# A nanobody against a DUF7667 family protein

The surface this nanobody covered on its target, a DUF7667 family protein from Bacillales, was mostly helical, with exposed glutamates, a tyrosine and a glycine-rich stretch near the C-terminus.

Target: MNTVHARYMELLSIQTKRPLTAMERKELIESKQYVENYLWEFAKLKNLSYMAYISKDYGWLHDICRELDQLQGGDSI

Starting nanobody: QVQLVESGGGLVQPGRSLRLSCAASGYTIEDGISAWYRQAPGKQRELVASIFLYGTPLYADSVKGRFTISRDNGKNTVYLQMNSLKPEDTAVYYCNVGAGRYWGQGTQVTVSS

Folding the sequences together gives this model.
Amino acid sequence: MNTVHARYMELLSIQTKRPLTAMERKELIESKQYVENYLWEFAKLKNLSYMAYISKDYGWLHDICRELDQLQGGDSI
Amino acid sequence: QVQLVESGGGLVQPGRSLRLSCAASGYTIEDGISAWYRQAPGKQRELVASIFLYGTPLYADSVKGRFTISRDNGKNTVYLQMNSLKPEDTAVYYCNVGAGRYWGQGTQVTVSS
Repeated sequence: MNTVHARYMELLSIQTKRPLTAMERKELIESKQYVENYLWEFAKLKNLSYMAYISKDYGWLHDICRELDQLQGGDSI
Repeated sequence: QVQLVESGGGLVQPGRSLRLSCAASGYTIEDGISAWYRQAPGKQRELVASIFLYGTPLYADSVKGRFTISRDNGKNTVYLQMNSLKPEDTAVYYCNVGAGRYWGQGTQVTVSS
């Protein structure tokens, strides 16, 4: 399980129950940025995999699939 | 252009310590979460440790109490202190900075009798 993603989800859950402390709000911003960067990279790689597939560039497609496996191996959300 | 230079890996006996360093250029490590990942042969890459600008560092359960992530903002460098090393800690360790954006090339850590 990716501990940064888990912390982000934990802070969201806490926020439904009480106001976050100042430190917790800063942690939420930092963990949210991390999650957003992960989601953007995932979306980019998915788009590139489609482009490689329709171009029949299977070497490129294999490289993208390897990158996706590495991205997701850290217990993503 | 962002460059990450990792050092400190090597072959050590069980119970010993290593300190990994990741010197960044082209990116100020204070601008996002820094982390260490590892990947053992035949396994998925896993997040080992992460450090926020604000808040307590986070660790995978398998390394809590043994590993410590830190940073020196003046040297723009992220560290991983690895104590009480075990054979199962054998892996390629990767530095990651910029809230997930930038990756080092990896440094091998081998813990073996």

Numbering is sequential along each chain and follows no antibody scheme. All structures and effects on binding were computed, not measured.

At the start, the binder's CDR2 lay across target K26, E27, E30 and S31, reaching T3 and R7. CDR1 and CDR3 met around target Y34, while the framework hydrogen-bonded to that tyrosine and touched both ends of the target chain. Each variant was compared with its parent, the best design up to that point.

## 1. Y54T

In terms of predicted binding, Y54T was an improvement over the parent. This CDR2 tyrosine had rested on target K26 and made a backbone hydrogen bond to E30. Threonine gave up that bond but packed against M23, K26 and E27 and hydrogen-bonded to E27, as binder T56 now did too. A short hydroxyl side chain probably let the loop settle against the carboxylate. The substitution was carried forward.

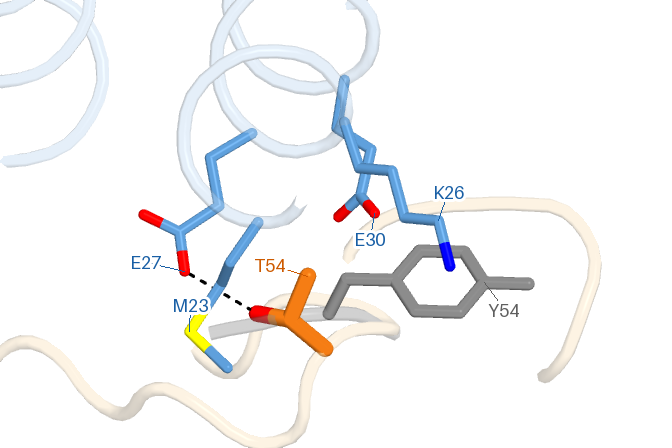
Y54T beside target M23, K26, E27 and E30, with the old side chain gray, the new one orange and target residues blue. In every panel, a dashed line is a polar contact in that particular model; the text goes by what most predictions agree on, which may be fewer bonds.

## 2. G32S+L53S+A99N

Introduced together, G32S+L53S+A99N gave improved predicted affinity. In CDR2, S53 kept the backbone hydrogen bond to target E30 and traded leucine's packing for a second bond. In CDR3, N99 retained alanine's contacts with target Q33, Y34 and N37, adding packing on E30 and a hydrogen bond to Q33. S32, in CDR1, only grazed E30. Polar groups plausibly suited this polar helix face, though no single substitution could be credited. All three joined Y54T in the parent.

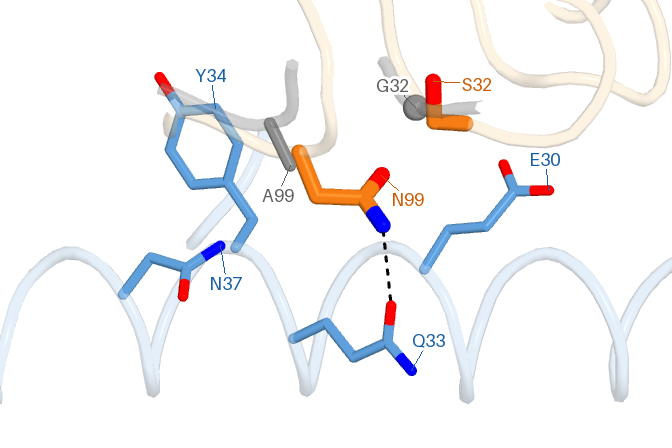
A99N and G32S with target E30, Q33, Y34 and N37.

## 3. S32R

With S32R, affinity was expected to hold steady. Arginine, like serine, only brushed target E30 and formed no salt bridge, so the added charge apparently went unused. The parent stood.

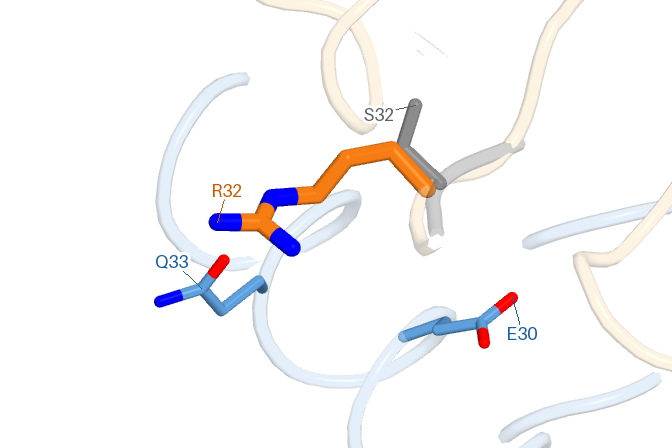
S32R with target E30 and Q33.

## 4. F52M

Following F52M, the target was predicted to be bound far worse than by the parent. The CDR2 phenylalanine had spanned target R7, E27, E30 and S31, whereas methionine reached only the glutamates. A flexible chain was probably a poor replacement for a broad, flat ring.

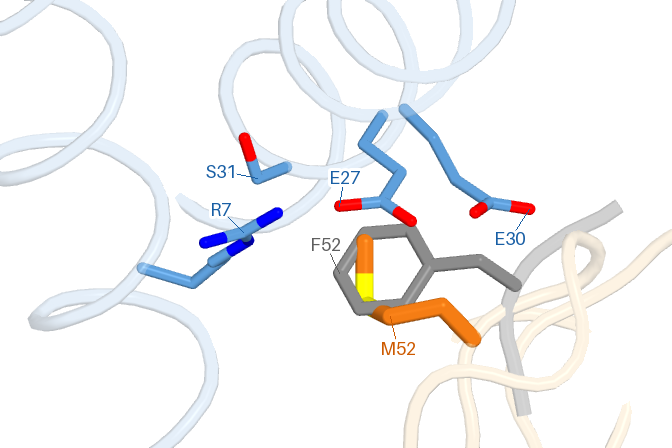
F52M with target R7, E27, E30 and S31.

## 5. F52R

F52R seemed, in the model, to diminish affinity sharply. Arginine formed a salt bridge with target E30 and hydrogen bonds to S31 and the E27 backbone. However, it lost the packing on R7, and binder T54 and T56 both lost their bonds to E27. Pairing charges apparently could not make up for the ring and the neighboring bonds.

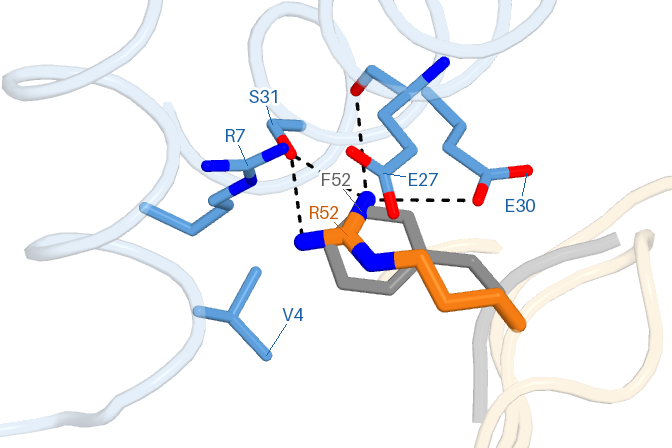
F52R with target V4, R7, E27, E30 and S31.

## 6. I33Y

After I33Y, the modelled complex was much less stable. The CDR1 isoleucine had packed on target E30 and Y34. Tyrosine kept Y34 but exchanged E30 for V4, which binder L58 no longer touched. The ring may have been too bulky for the space.

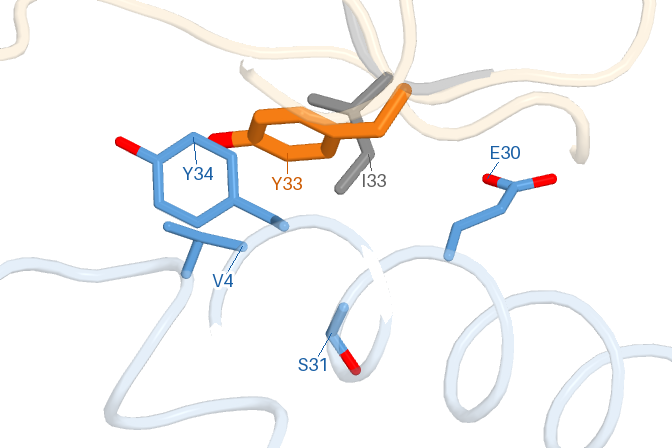
I33Y with target V4, E30, S31 and Y34.

## 7. I33R

For predicted binding, I33R was a step backward from the parent. Arginine also packed on target V4 and Y34, with a backbone hydrogen bond to E30. Although new bonds appeared elsewhere, binder Y37 lost its hydrogen bond to target Y34, and binder N99 its packing on Q33 and Y34. Both larger residues at this position thus disturbed their neighbors, suggesting that compact isoleucine fitted better.

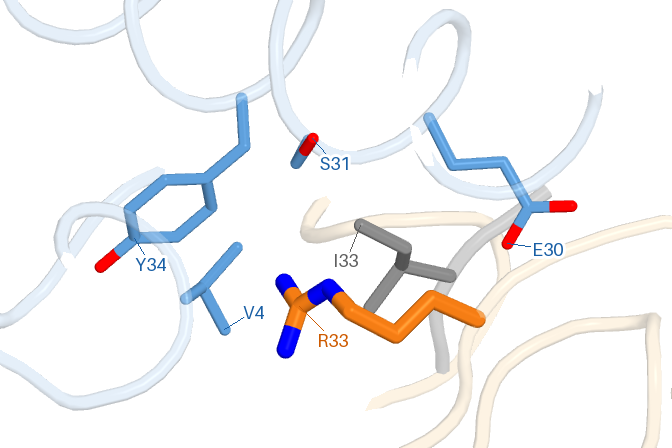
I33R with target V4, E30, S31 and Y34.

## 8. F52L

F52L left the computed affinity badly compromised. Of phenylalanine's target partners, leucine kept only E27, and binder N99 lost its packing on E30 and its bond to Q33. Hydrophobicity alone did not appear to be enough here.

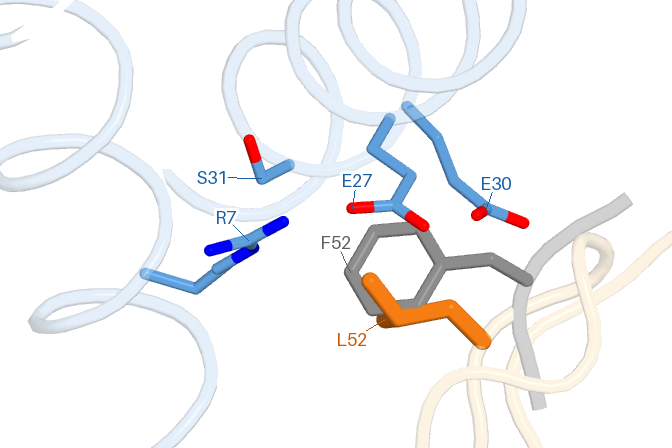
F52L with target R7, E27, E30 and S31.

## 9. T56R

With T56R in CDR2, affinity was predicted to stay about level. Arginine replaced threonine's hydrogen bond to target E27 with a salt bridge, but also packed against the like-charged target R7. Attraction and repulsion may have cancelled, and threonine was retained.

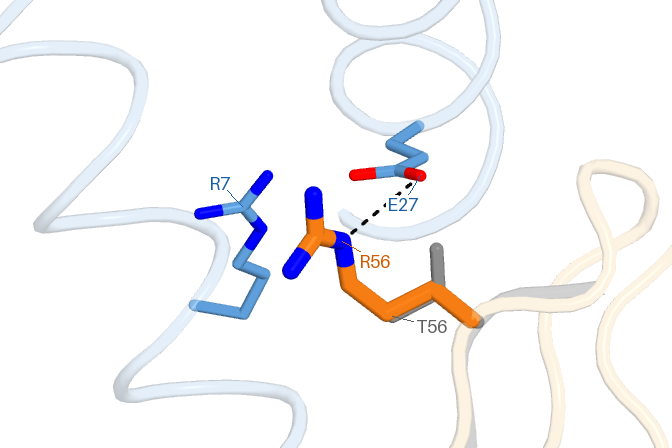
T56R with target R7 and E27.

## 10. F52Y

Following F52Y, the target was expected to be bound about as well as by the parent. Tyrosine preserved the packing on target R7, E27 and E30 and hydrogen-bonded to S31. Set against methionine, arginine and leucine, this pointed to the aromatic ring as the important feature. The hydroxyl brought no clear gain, so phenylalanine stayed.

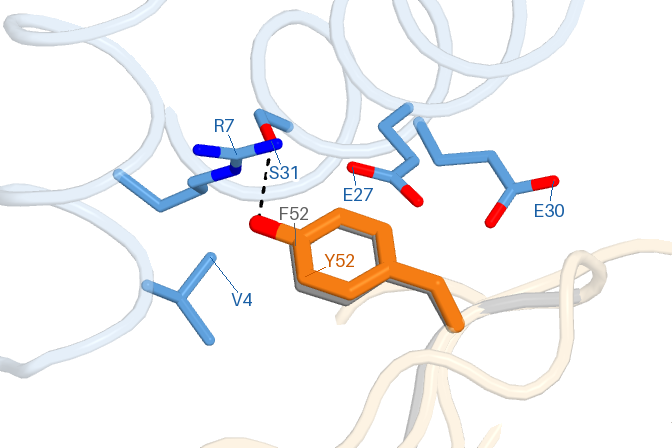
F52Y with target V4, R7, E27, E30 and S31.

## 11. T54A+L58F+G100I

T54A+L58F+G100I appeared to reduce computed affinity greatly. Alanine, lacking a hydroxyl, lost target E27 and K26 and touched only M23. Binder F58 kept target R7 but not leucine's contacts with T3 and V4. In CDR3, I100 gained packing on target Y34, N37 and Y38, while adjacent N99 let go of E30 and its bond to Q33. The CDR2 losses were plausible causes, but the three effects could not be separated.

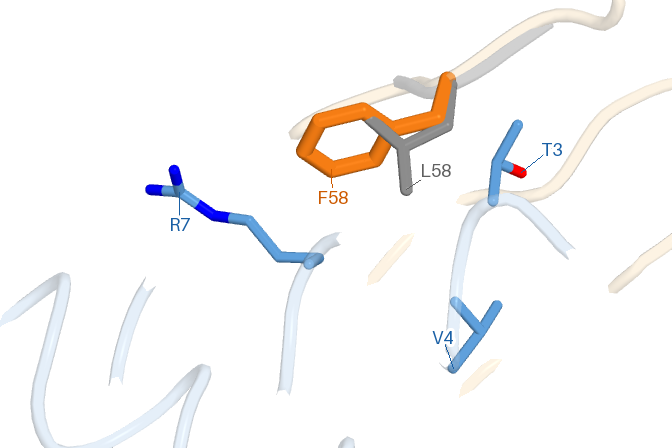
L58F with target T3, V4 and R7.

## 12. R101K

After R101K, the modelled complex was about equally stable. Either side chain made only glancing contact with target N37, as suited a CDR3 position at the rim. The parent was unchanged.

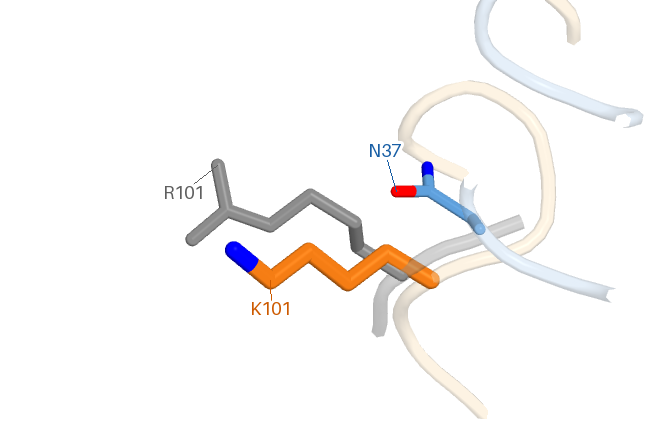
R101K with target N37.

## 13. F52Y+S53N+L58Y

In predicted binding, F52Y+S53N+L58Y fell far behind the parent. Binder N53 kept both bonds to target E30. Y58 hydrogen-bonded to target R7 and E27 but left T3 and V4, while Y52 lost R7 and T54 lost E27. Since F52Y alone had been tolerated, the other substitutions or the combination were probably responsible; Y58 may have competed with its neighbors for R7 and E27.

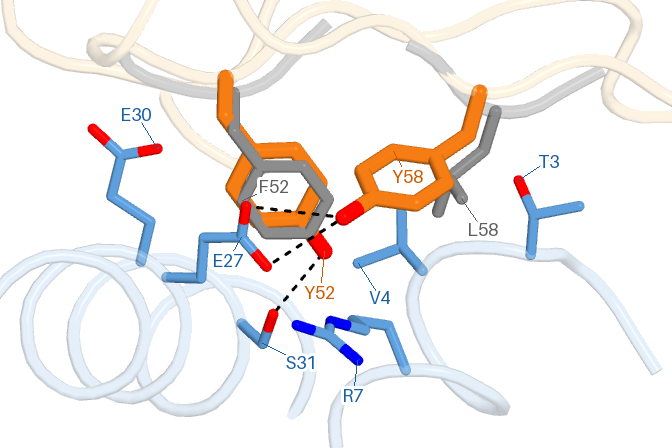
F52Y and L58Y with target T3, V4, R7, E27, E30 and S31.

## 14. S50D+S53P+N99W

S50D+S53P+N99W gave severely compromised predicted affinity. The binder could not be placed reliably, so there were no new contacts to interpret. In the parent, S50 had skimmed target T3 and V4, S53 had bonded to E30, and N99 to Q33 and N37. Proline lacks both serine's hydroxyl and its backbone NH, and tryptophan is far larger than asparagine, but neither explanation was tested alone.

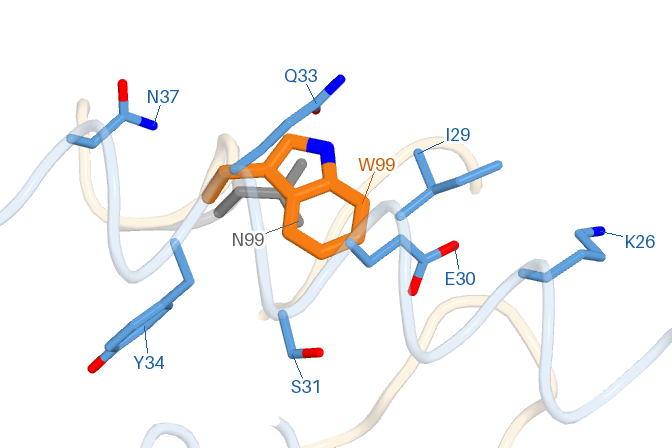
N99W, laid onto the parent's pose, with target K26, I29, E30, S31, Q33, Y34 and N37.

## 15. R101A

With R101A, affinity was again expected to hold steady. Alanine grazed target N37 as arginine had. Binder L47 lost target N2 and binder N99 lost its hydrogen bond to Q33, suggesting that neither contact was essential by itself. The substitution was not kept.

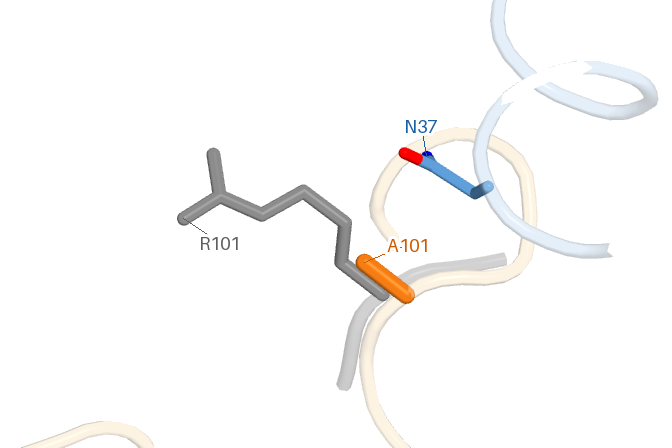
R101A with target N37.

## 16. S50D+T54S+Y59L

Following S50D+T54S+Y59L, the target was predicted to be bound far worse than by the parent. Binder D50 hydrogen-bonded to target T3 and packed on V4, and L59 lost tyrosine's marginal contact with T3. S54 kept the bond to E27 but packed only on M23. Binder D31 gained a salt bridge to target K26, yet F52 came off E30 and L58 off V4. Thinner CDR2 packing or a partly buried aspartate might explain the drop.

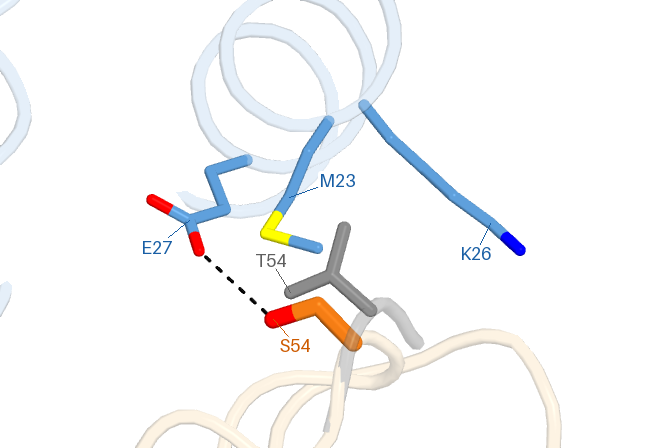
T54S with target M23, K26 and E27.

## The best design

The best design was variant 2, carrying G32S+L53S+Y54T+A99N. It was predicted to bind far better than the starting nanobody, with moderate confidence in the modelled interface.

Final nanobody: QVQLVESGGGLVQPGRSLRLSCAASGYTIEDSISAWYRQAPGKQRELVASIFSTGTPLYADSVKGRFTISRDNGKNTVYLQMNSLKPEDTAVYYCNVGNGRYWGQGTQVTVSS

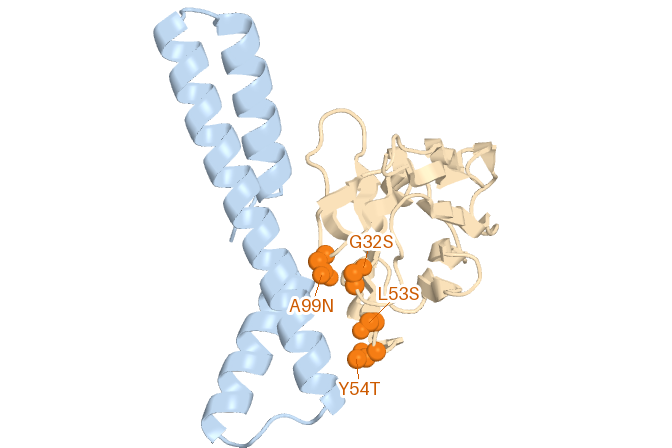
The final complex, with the target pale blue, the binder pale orange and side chains that differ from the start as orange spheres.

## What this target wants

The predictions favored a CDR2 fitted closely around target E27 and E30. Binder position 52 needed an aromatic ring, phenylalanine or tyrosine, reaching across to target R7. Threonine was favored at 54, both packing and bonding to E27, while 56 accepted threonine or arginine. Serine at 53 and asparagine at 99 supplied hydrogen bonds along the same helix, though their benefit was seen only as part of a group.

Compact hydrophobic residues suited binder 33, against target E30 and Y34, and probably 58, against T3, V4 and R7. Framework Y37 bonded to target Y34, and Q39, Q44 and R45 covered target Q70, G73 and G74. Binder positions 32 and 101 tolerated the changes tried.

The predictions argued against non-aromatic residues at 52 and larger ones at 33 and, less firmly because they came only in combinations, against aromatics at 58 and aspartate at 50. Adding arginine near the target's glutamates never improved predicted binding, even when it made a salt bridge.